User: The target is 30S ribosomal protein S24e from Methanomicrobiaceae: MTTIDINFTKYEESVEMKRKDIEFTLNFEGAIPARKDILDEISLCYGAPQELVALDKLRTVRGKKQANGKARIYPDSQTMKRCEKKPRK

The starting binder is this nanobody, with both chains numbered sequentially: QLQLVESGGGLVQPGGSLRLSCEASGSIDSILTMAWYRQAPGKQRELVAWIRSSGSIYYADSVKGRFTISRDNAKNTVYLQMNSLRPEDTAIYYCAALVESGGTHTIHWGKGTPVTVSS

A model of the two together, with the target as the first chain:
């Protein structure tokens, strides 16, 4: 299993939906981390099942073993299905 | 440095029980969450349960009502009591610890303990 260092850089909480919007940086060695490994980090950090985490495509930093990412964490699957079907505001 | 030592795996009949232990040592004050994962041959690892330092607990739907995670803070040990075991519970079970230092979060993994449930 690959070790990833993750730093959360932004956190916003929607009171209406109880959705958490996060931004983070990853520092890694070797290949870009697998999606599963990133989801495990977020899931344990925020105490949420990975099924309730919507992870956007990473933006790698040219010339560095670093990437920037965004994710949304939902309170339940029904809310997630409803919100993830719509264009974000 | 943080070390995780798992024990308690083995071979058991369907319907049987096993208790897994994970003892943490070293830099344990930075641990926010202890978790159990499992990985069956040819499958991705999946979260089984976690327990936070606050005492909050989570179980995957596939194990609810059969597995219990608990913590003994005096021994820095987390347990997974597995009851009513089924062949589909066969996997290597991994202890994991989420640690935080200086704003950086990292998961530390144990080596795993194999569990086989055979009919």
């Amino acid at each position: 299993m690959t070790t990833i260092d993750i730093n959360f850089t932004k956190y916003e909480e929607s009171v209406e939906m109880k959705r958490k919007d996060i931004e983070f940086t990853l520092n890694f060695e070797g290949a870009i981390p697998a999606r599963k490994d990133i989801l495990d980090e977020i899931s344990l950090c925020y105490g949420a099942p990975q099924e309730l985490v919507a992870l956007d495509k990473l933006r790698t930093v040219r010339g560095k073993k670093q990437a920037n990412g965004k994710a949304r964490i939902y309170p339940d699957s029904q809310t997630m299905k409803r919100c993830e079907k719509k264009p974000r505001k | 440095q943080l070390q995780l030592v798992e024990s308690g795996g083995g071979l058991v009949q369907p319907g049987g029980s096993l208790r897994l232990s994970c003892e943490a040592s070293g830099s344990i004050d930075s641990i926010l969450t202890m978790a159990w994962y499992r990985q069956a041959p040819g499958k991705q690892r999946e979260l089984v349960a976690w327990i936070r330092s606050s005492g909050s607990i989570y179980y995957a739907d596939s194990v609810k009502g059969r597995f219990t995670i608990s913590r003994d803070n005096a021994k820095n040990t987390v347990y997974l009591q597995m009851n009513s075991l089924r062949p589909e519970d066969t996997a290597i079970y991994y202890c994991a610890a989420l640690v935080e230092s200086g704003g950086t979060h990292t998961i530390h993994w144990g080596k795993g303990t194999p569990v086989t449930v055979s009919s």

Advisor: Every structure and outcome here comes from prediction, not from measured affinity.

User: What does binder mutation T104->L in CDR3 do?

Advisor: It is predicted to diminish binding. Binder T104 rests against target D5 and hydrogen-bonds to N7 on the same strand. Leucine touches both but cannot form that bond, so a polar side chain probably suits this spot better.

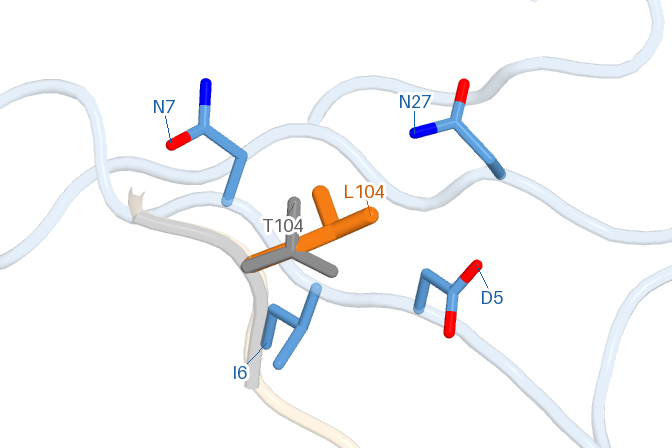
T104->L is shown near target D5, I6, N7 and N27, with the old side chain gray, the new one orange and target residues blue. Dashes in these pictures mark polar contacts in a single prediction; only those that persist from model to model count as bonds in the text.

User: What about T104->Y together with I107->R?

Advisor: Predicted binding is much weaker, and no reliable complex emerges. Originally, binder T104 bonds to target N7, while binder I107 lies against target helix residues D40, E41 and L44. Arginine might complement the acids yet fit poorly beside the leucine, but this round cannot separate the mutations.

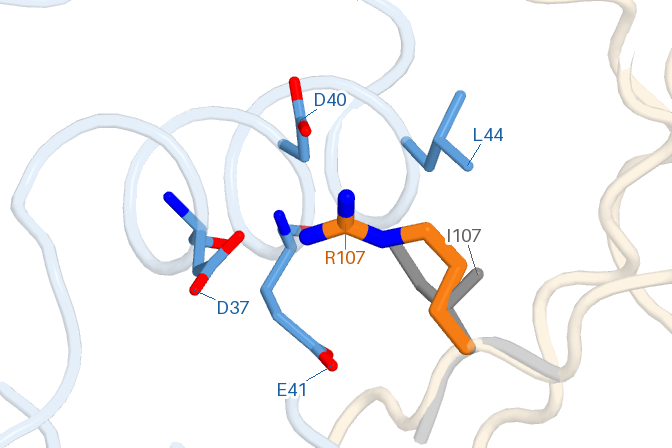
I107->R is overlaid on the earlier pose beside target D37, D40, E41 and L44.

User: How does H105->W fare?

Advisor: It is expected to hurt badly. Binder H105 pairs its backbone with target I6 and nestles against target F8 and C45. The variant cannot be placed with confidence, perhaps because a double ring is too bulky between strand and helix.

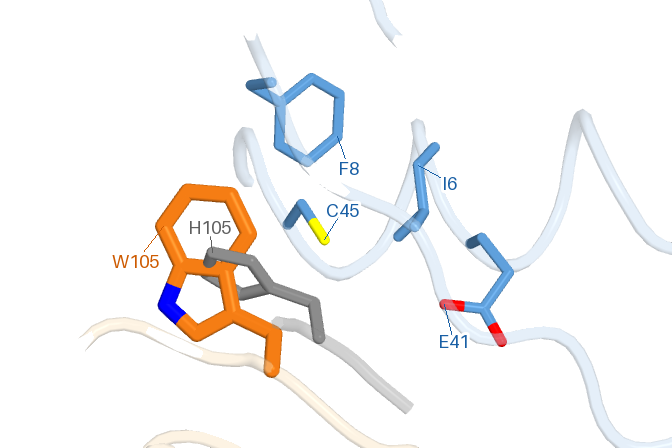
H105->W is overlaid on the earlier pose among target I6, F8, E41 and C45.

User: And T33->Y, in CDR1?

Advisor: That is computed to be strongly unfavorable. Binder T33 only grazes target L44, yet tyrosine leaves the docking uncertain. There may be little room here despite the light contact.

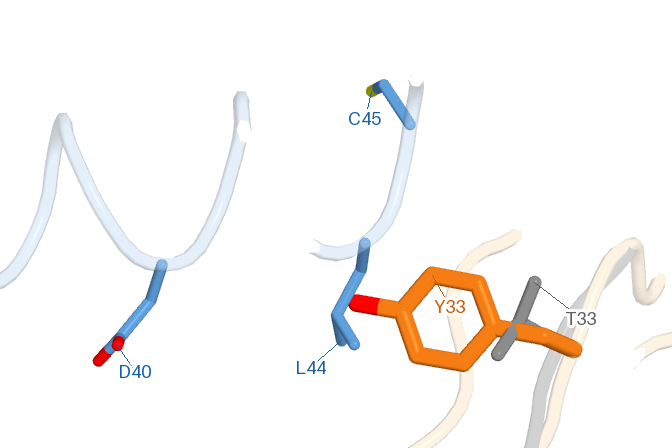
T33->Y is overlaid on the earlier pose near target D40, L44 and C45.

User: What if W50->H is paired with H105->M?

Advisor: The pair is predicted to diminish binding sharply. Binder W50 in CDR2 normally covers target L44 and G47, and binder H105 meets target F8 and C45. No dependable arrangement remains. Lost ring packing is a plausible cause at either position.

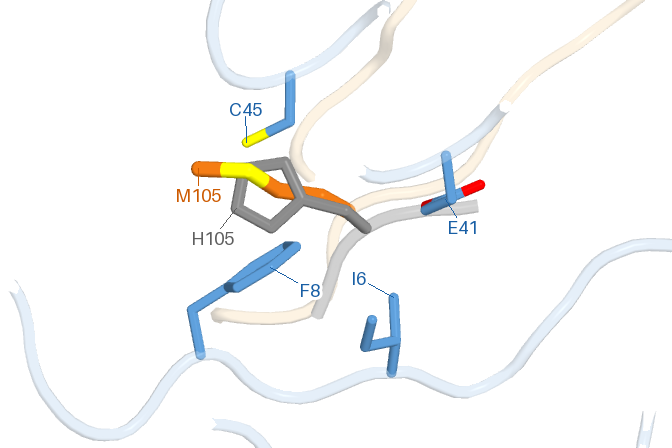
H105->M appears with target I6, F8, E41 and C45.

User: What happens with R52->S in CDR2?

Advisor: Predicted binding is far weaker. Binder R52 hydrogen-bonds to the backbone of target L44 and C45, at the helix end. With serine the binding mode is unresolved, possibly because so short a side chain cannot reach this surface.

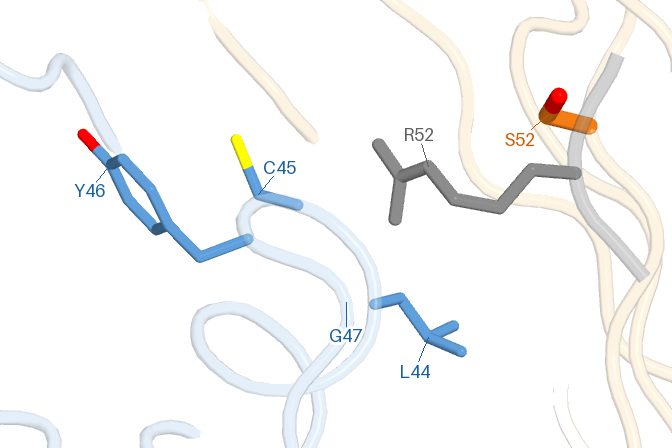
R52->S appears beside target L44, C45, Y46 and G47.

User: And H105->R?

Advisor: It is expected to hurt greatly, leaving no trustworthy model of the complex. A flexible, charged side chain probably suits the nonpolar patch at target F8 and C45 less than histidine's compact ring does.

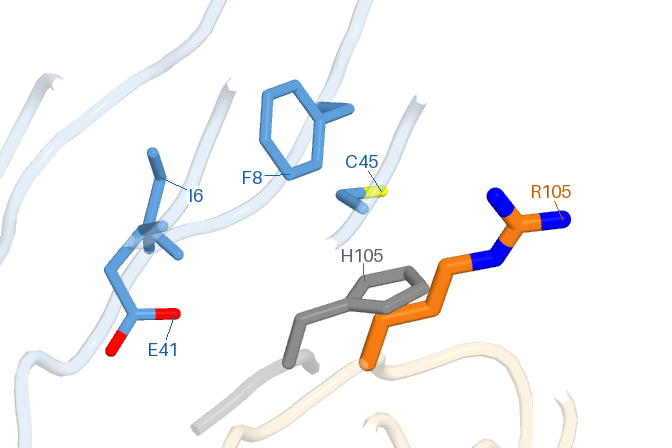
H105->R is drawn among target I6, F8, E41 and C45.

User: What does G103->R in CDR3 do?

Advisor: It is computed to be unfavorable. Binder G103 just brushes target I6 and N7, whereas arginine hydrogen-bonds to the backbone of target F8. That gain does not explain the result; the loop may need glycine's flexibility.

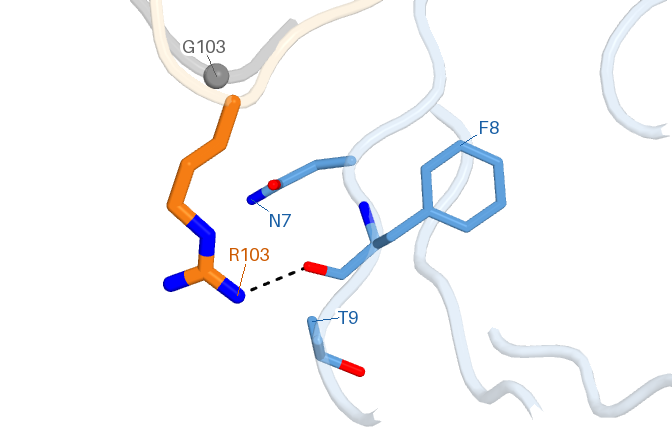
G103->R appears near target N7, F8 and T9.

User: How about T106->R?

Advisor: This is predicted to boost binding, and the variant replaces the starting design as the current lead. Binder T106 hydrogen-bonds to target D5. Arginine makes a salt bridge there instead and also leans on target T3, so its charge and reach likely suit this acidic spot.

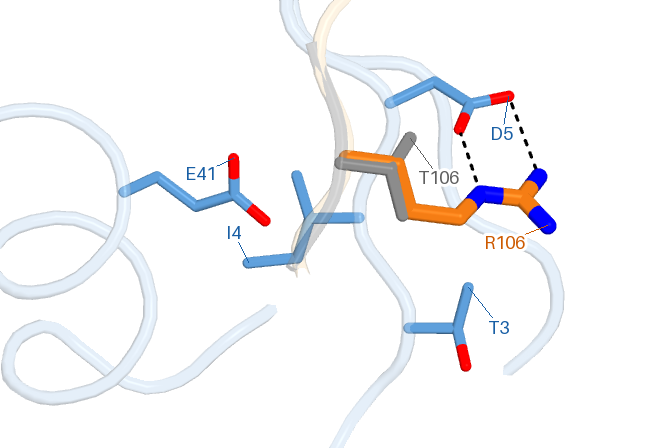
T106->R is shown with target T3, I4, D5 and E41.

User: What does R52->M do on that background?

Advisor: Predicted binding is stronger, so it joins T106->R in the current lead. Binder position 52 trades a hydrogen bond to the target L44 backbone for contact with target G47. Binder T33 now bonds to that backbone, and binder W50 gains target A48 and P49. Considering the serine result, length and packing may matter more here than charge.

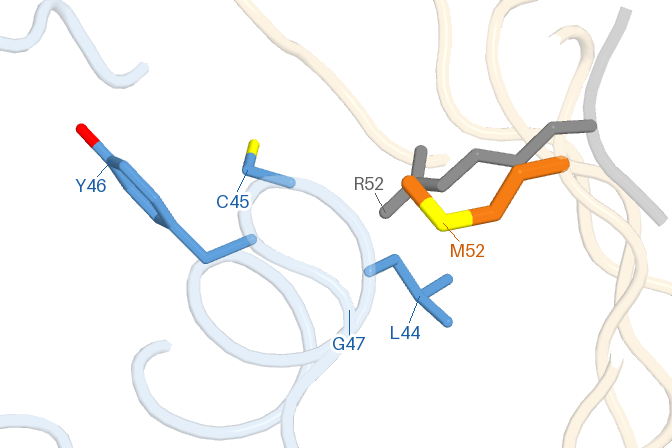
R52->M is drawn beside target L44, C45, Y46 and G47.

User: What about T33->L with I107->L?

Advisor: Together they are expected to hurt severely. Binder L33 still touches target L44 but loses the hydrogen bond. Binder L107 stays against target E41 and L44 but gives up target D40 and the backbone bond to E41. Binder L47 gains target L44 as binder A35 loses it, and binder W50 slips off target G47 and A48. The interface seems to shift, though neither mutation can be blamed alone.

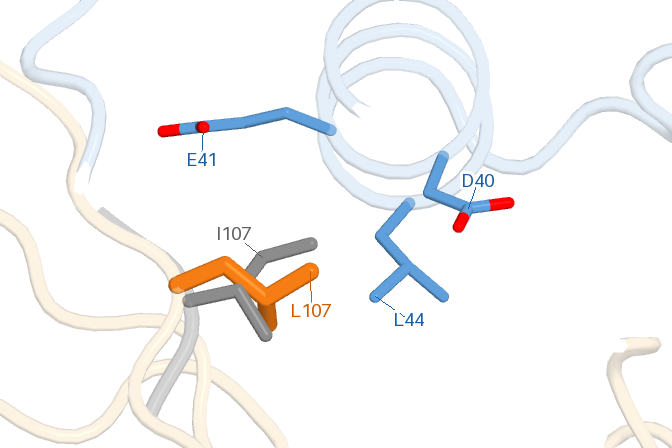
I107->L appears with target D40, E41 and L44.

User: And W50->Q?

Advisor: Predicted binding is weaker. Binder W50 spans target L44, G47, A48 and P49, while glutamine retains only L44. The broad ring probably covers this nonpolar stretch better than a slim polar side chain.

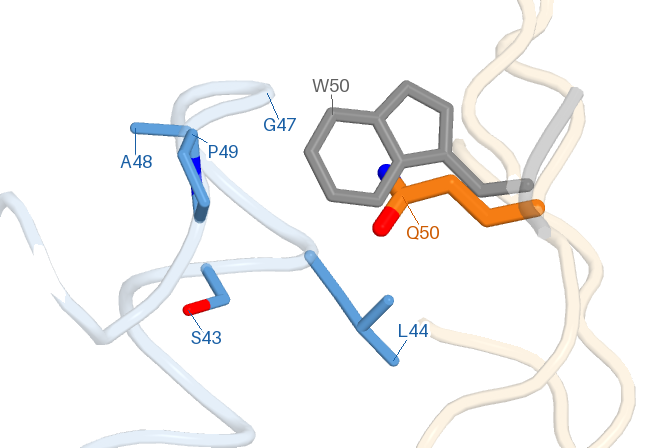
W50->Q is shown near target S43, L44, G47, A48 and P49.

User: How does A35->L in CDR1 turn out?

Advisor: It is computed to be highly unfavorable, with no convincing placement on the target. The methyl of binder A35 already meets target L44, so leucine probably overfills the space.

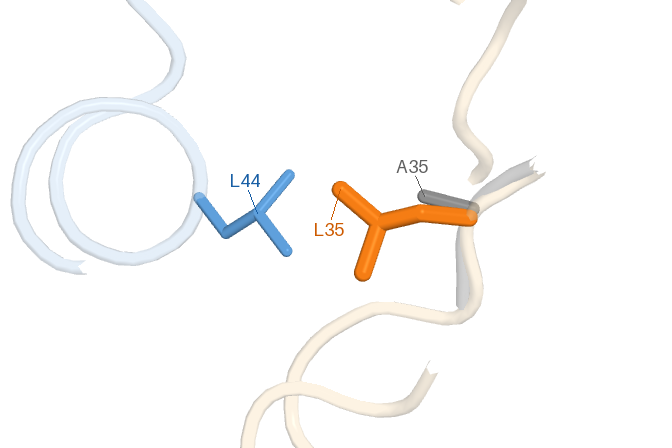
A35->L is overlaid on the earlier pose beside target L44.

User: What about V99->T plus H105->Y in CDR3?

Advisor: The pair is expected to help, and both enter the current lead. Binder position 99 has no lasting target contact before or after. Binder Y105 keeps histidine's backbone pairing with target I6 and its packing against target I6, F8 and C45, while binder T33 loses its bond and close contact with target L44. A single ring appears to fit at 105, but the contacts do not explain the gain, and neither mutation can take sole credit.

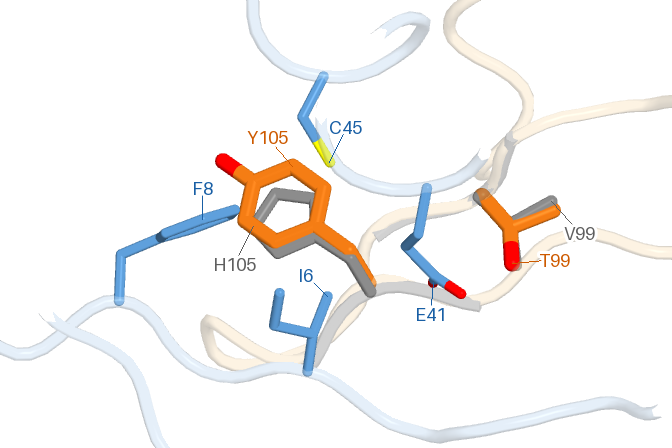
H105->Y and V99->T are shown with target I6, F8, E41 and C45.

User: What does L32->I in CDR1 do?

Advisor: Predicted binding is essentially unchanged, so the current lead keeps L32. Neither side chain consistently touches the target, which may be why the swap matters little.

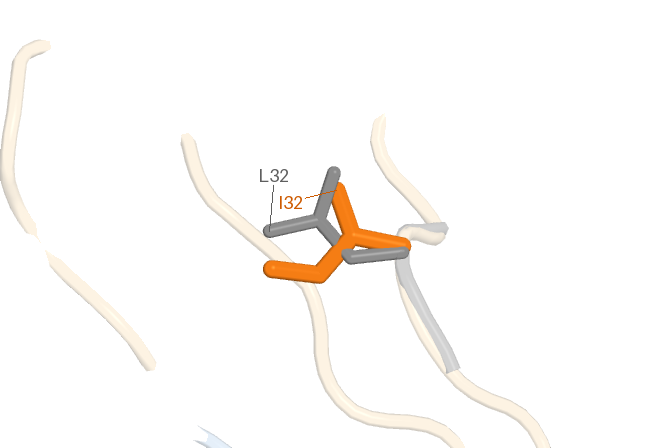
L32->I is shown with no target residue close enough to draw.

User: And T33->Q?

Advisor: It is predicted to diminish binding greatly. Binder T33 only skims target L44 in the current lead, and glutamine leaves the complex poorly defined. As with tyrosine, and possibly leucine, extra size may be the problem.

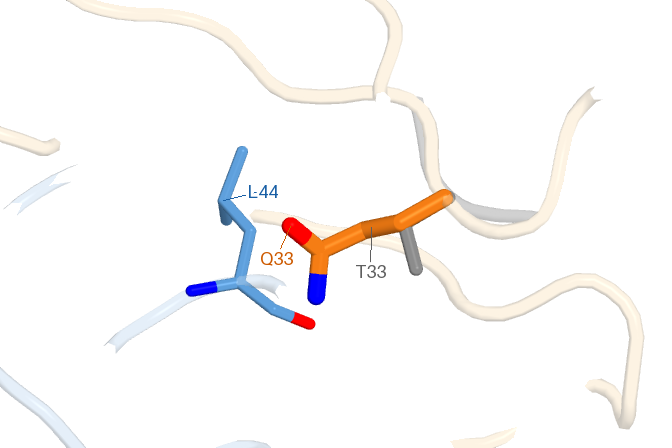
T33->Q is overlaid on the earlier pose next to target L44.

User: How about L98->A in CDR3?

Advisor: It is expected to hurt. Binder L98 touches target L44 and C45, but alanine reaches only L44. Binder T33 regains its bond and packing with target L44, apparently too little to offset the lost nonpolar contact.

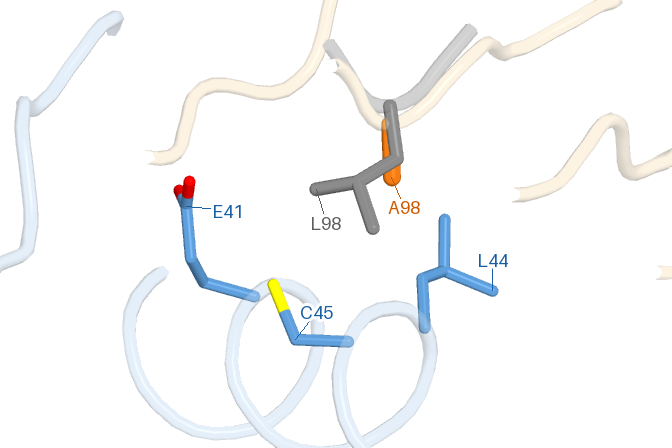
L98->A appears with target E41, L44 and C45.

User: Which design comes out best overall?

Advisor: The one carrying R52->M, V99->T, H105->Y and T106->R has a confidently modelled interface and far stronger predicted binding than the start: QLQLVESGGGLVQPGGSLRLSCEASGSIDSILTMAWYRQAPGKQRELVAWIMSSGSIYYADSVKGRFTISRDNAKNTVYLQMNSLRPEDTAIYYCAALTESGGTYRIHWGKGTPVTVSS

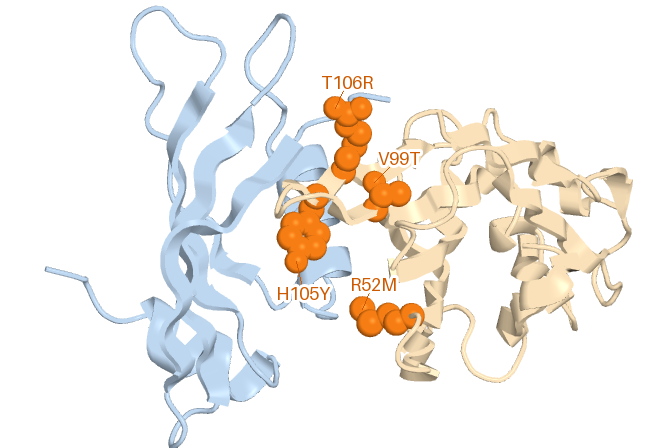
The whole final complex shows the target in pale blue, the binder in pale orange and the changed side chains as orange spheres.

User: What does this target want from a binder?

Advisor: The predictions favor a close nonpolar fit around target L44 and the following loop. On the binder, that means small A35, broad aromatic W50, and aliphatic L98 and I107. Methionine is preferred at binder position 52, although it has no steady contact in the final model.

Along the target strand, they favor flexible binder G103, polar T104 facing target N7, and positive R106 facing target D5. Binder position 105 seems to suit a single ring against target F8 and C45, with tyrosine tested only alongside V99->T.

Binder R45 forms salt bridges with target D37 and D40. Binder Y37 meets target D40, binder Y58 meets target P49, and binder Y94 and W109 meet target M1, though no round tests these positions.

The predictions argue against enlarging binder positions 33, 35 or 103, trimming 50 or 98, or placing serine at 52, leucine at 104, or tryptophan or arginine at 105. Replacing binder I107 also looks risky, but that evidence comes only from paired mutations.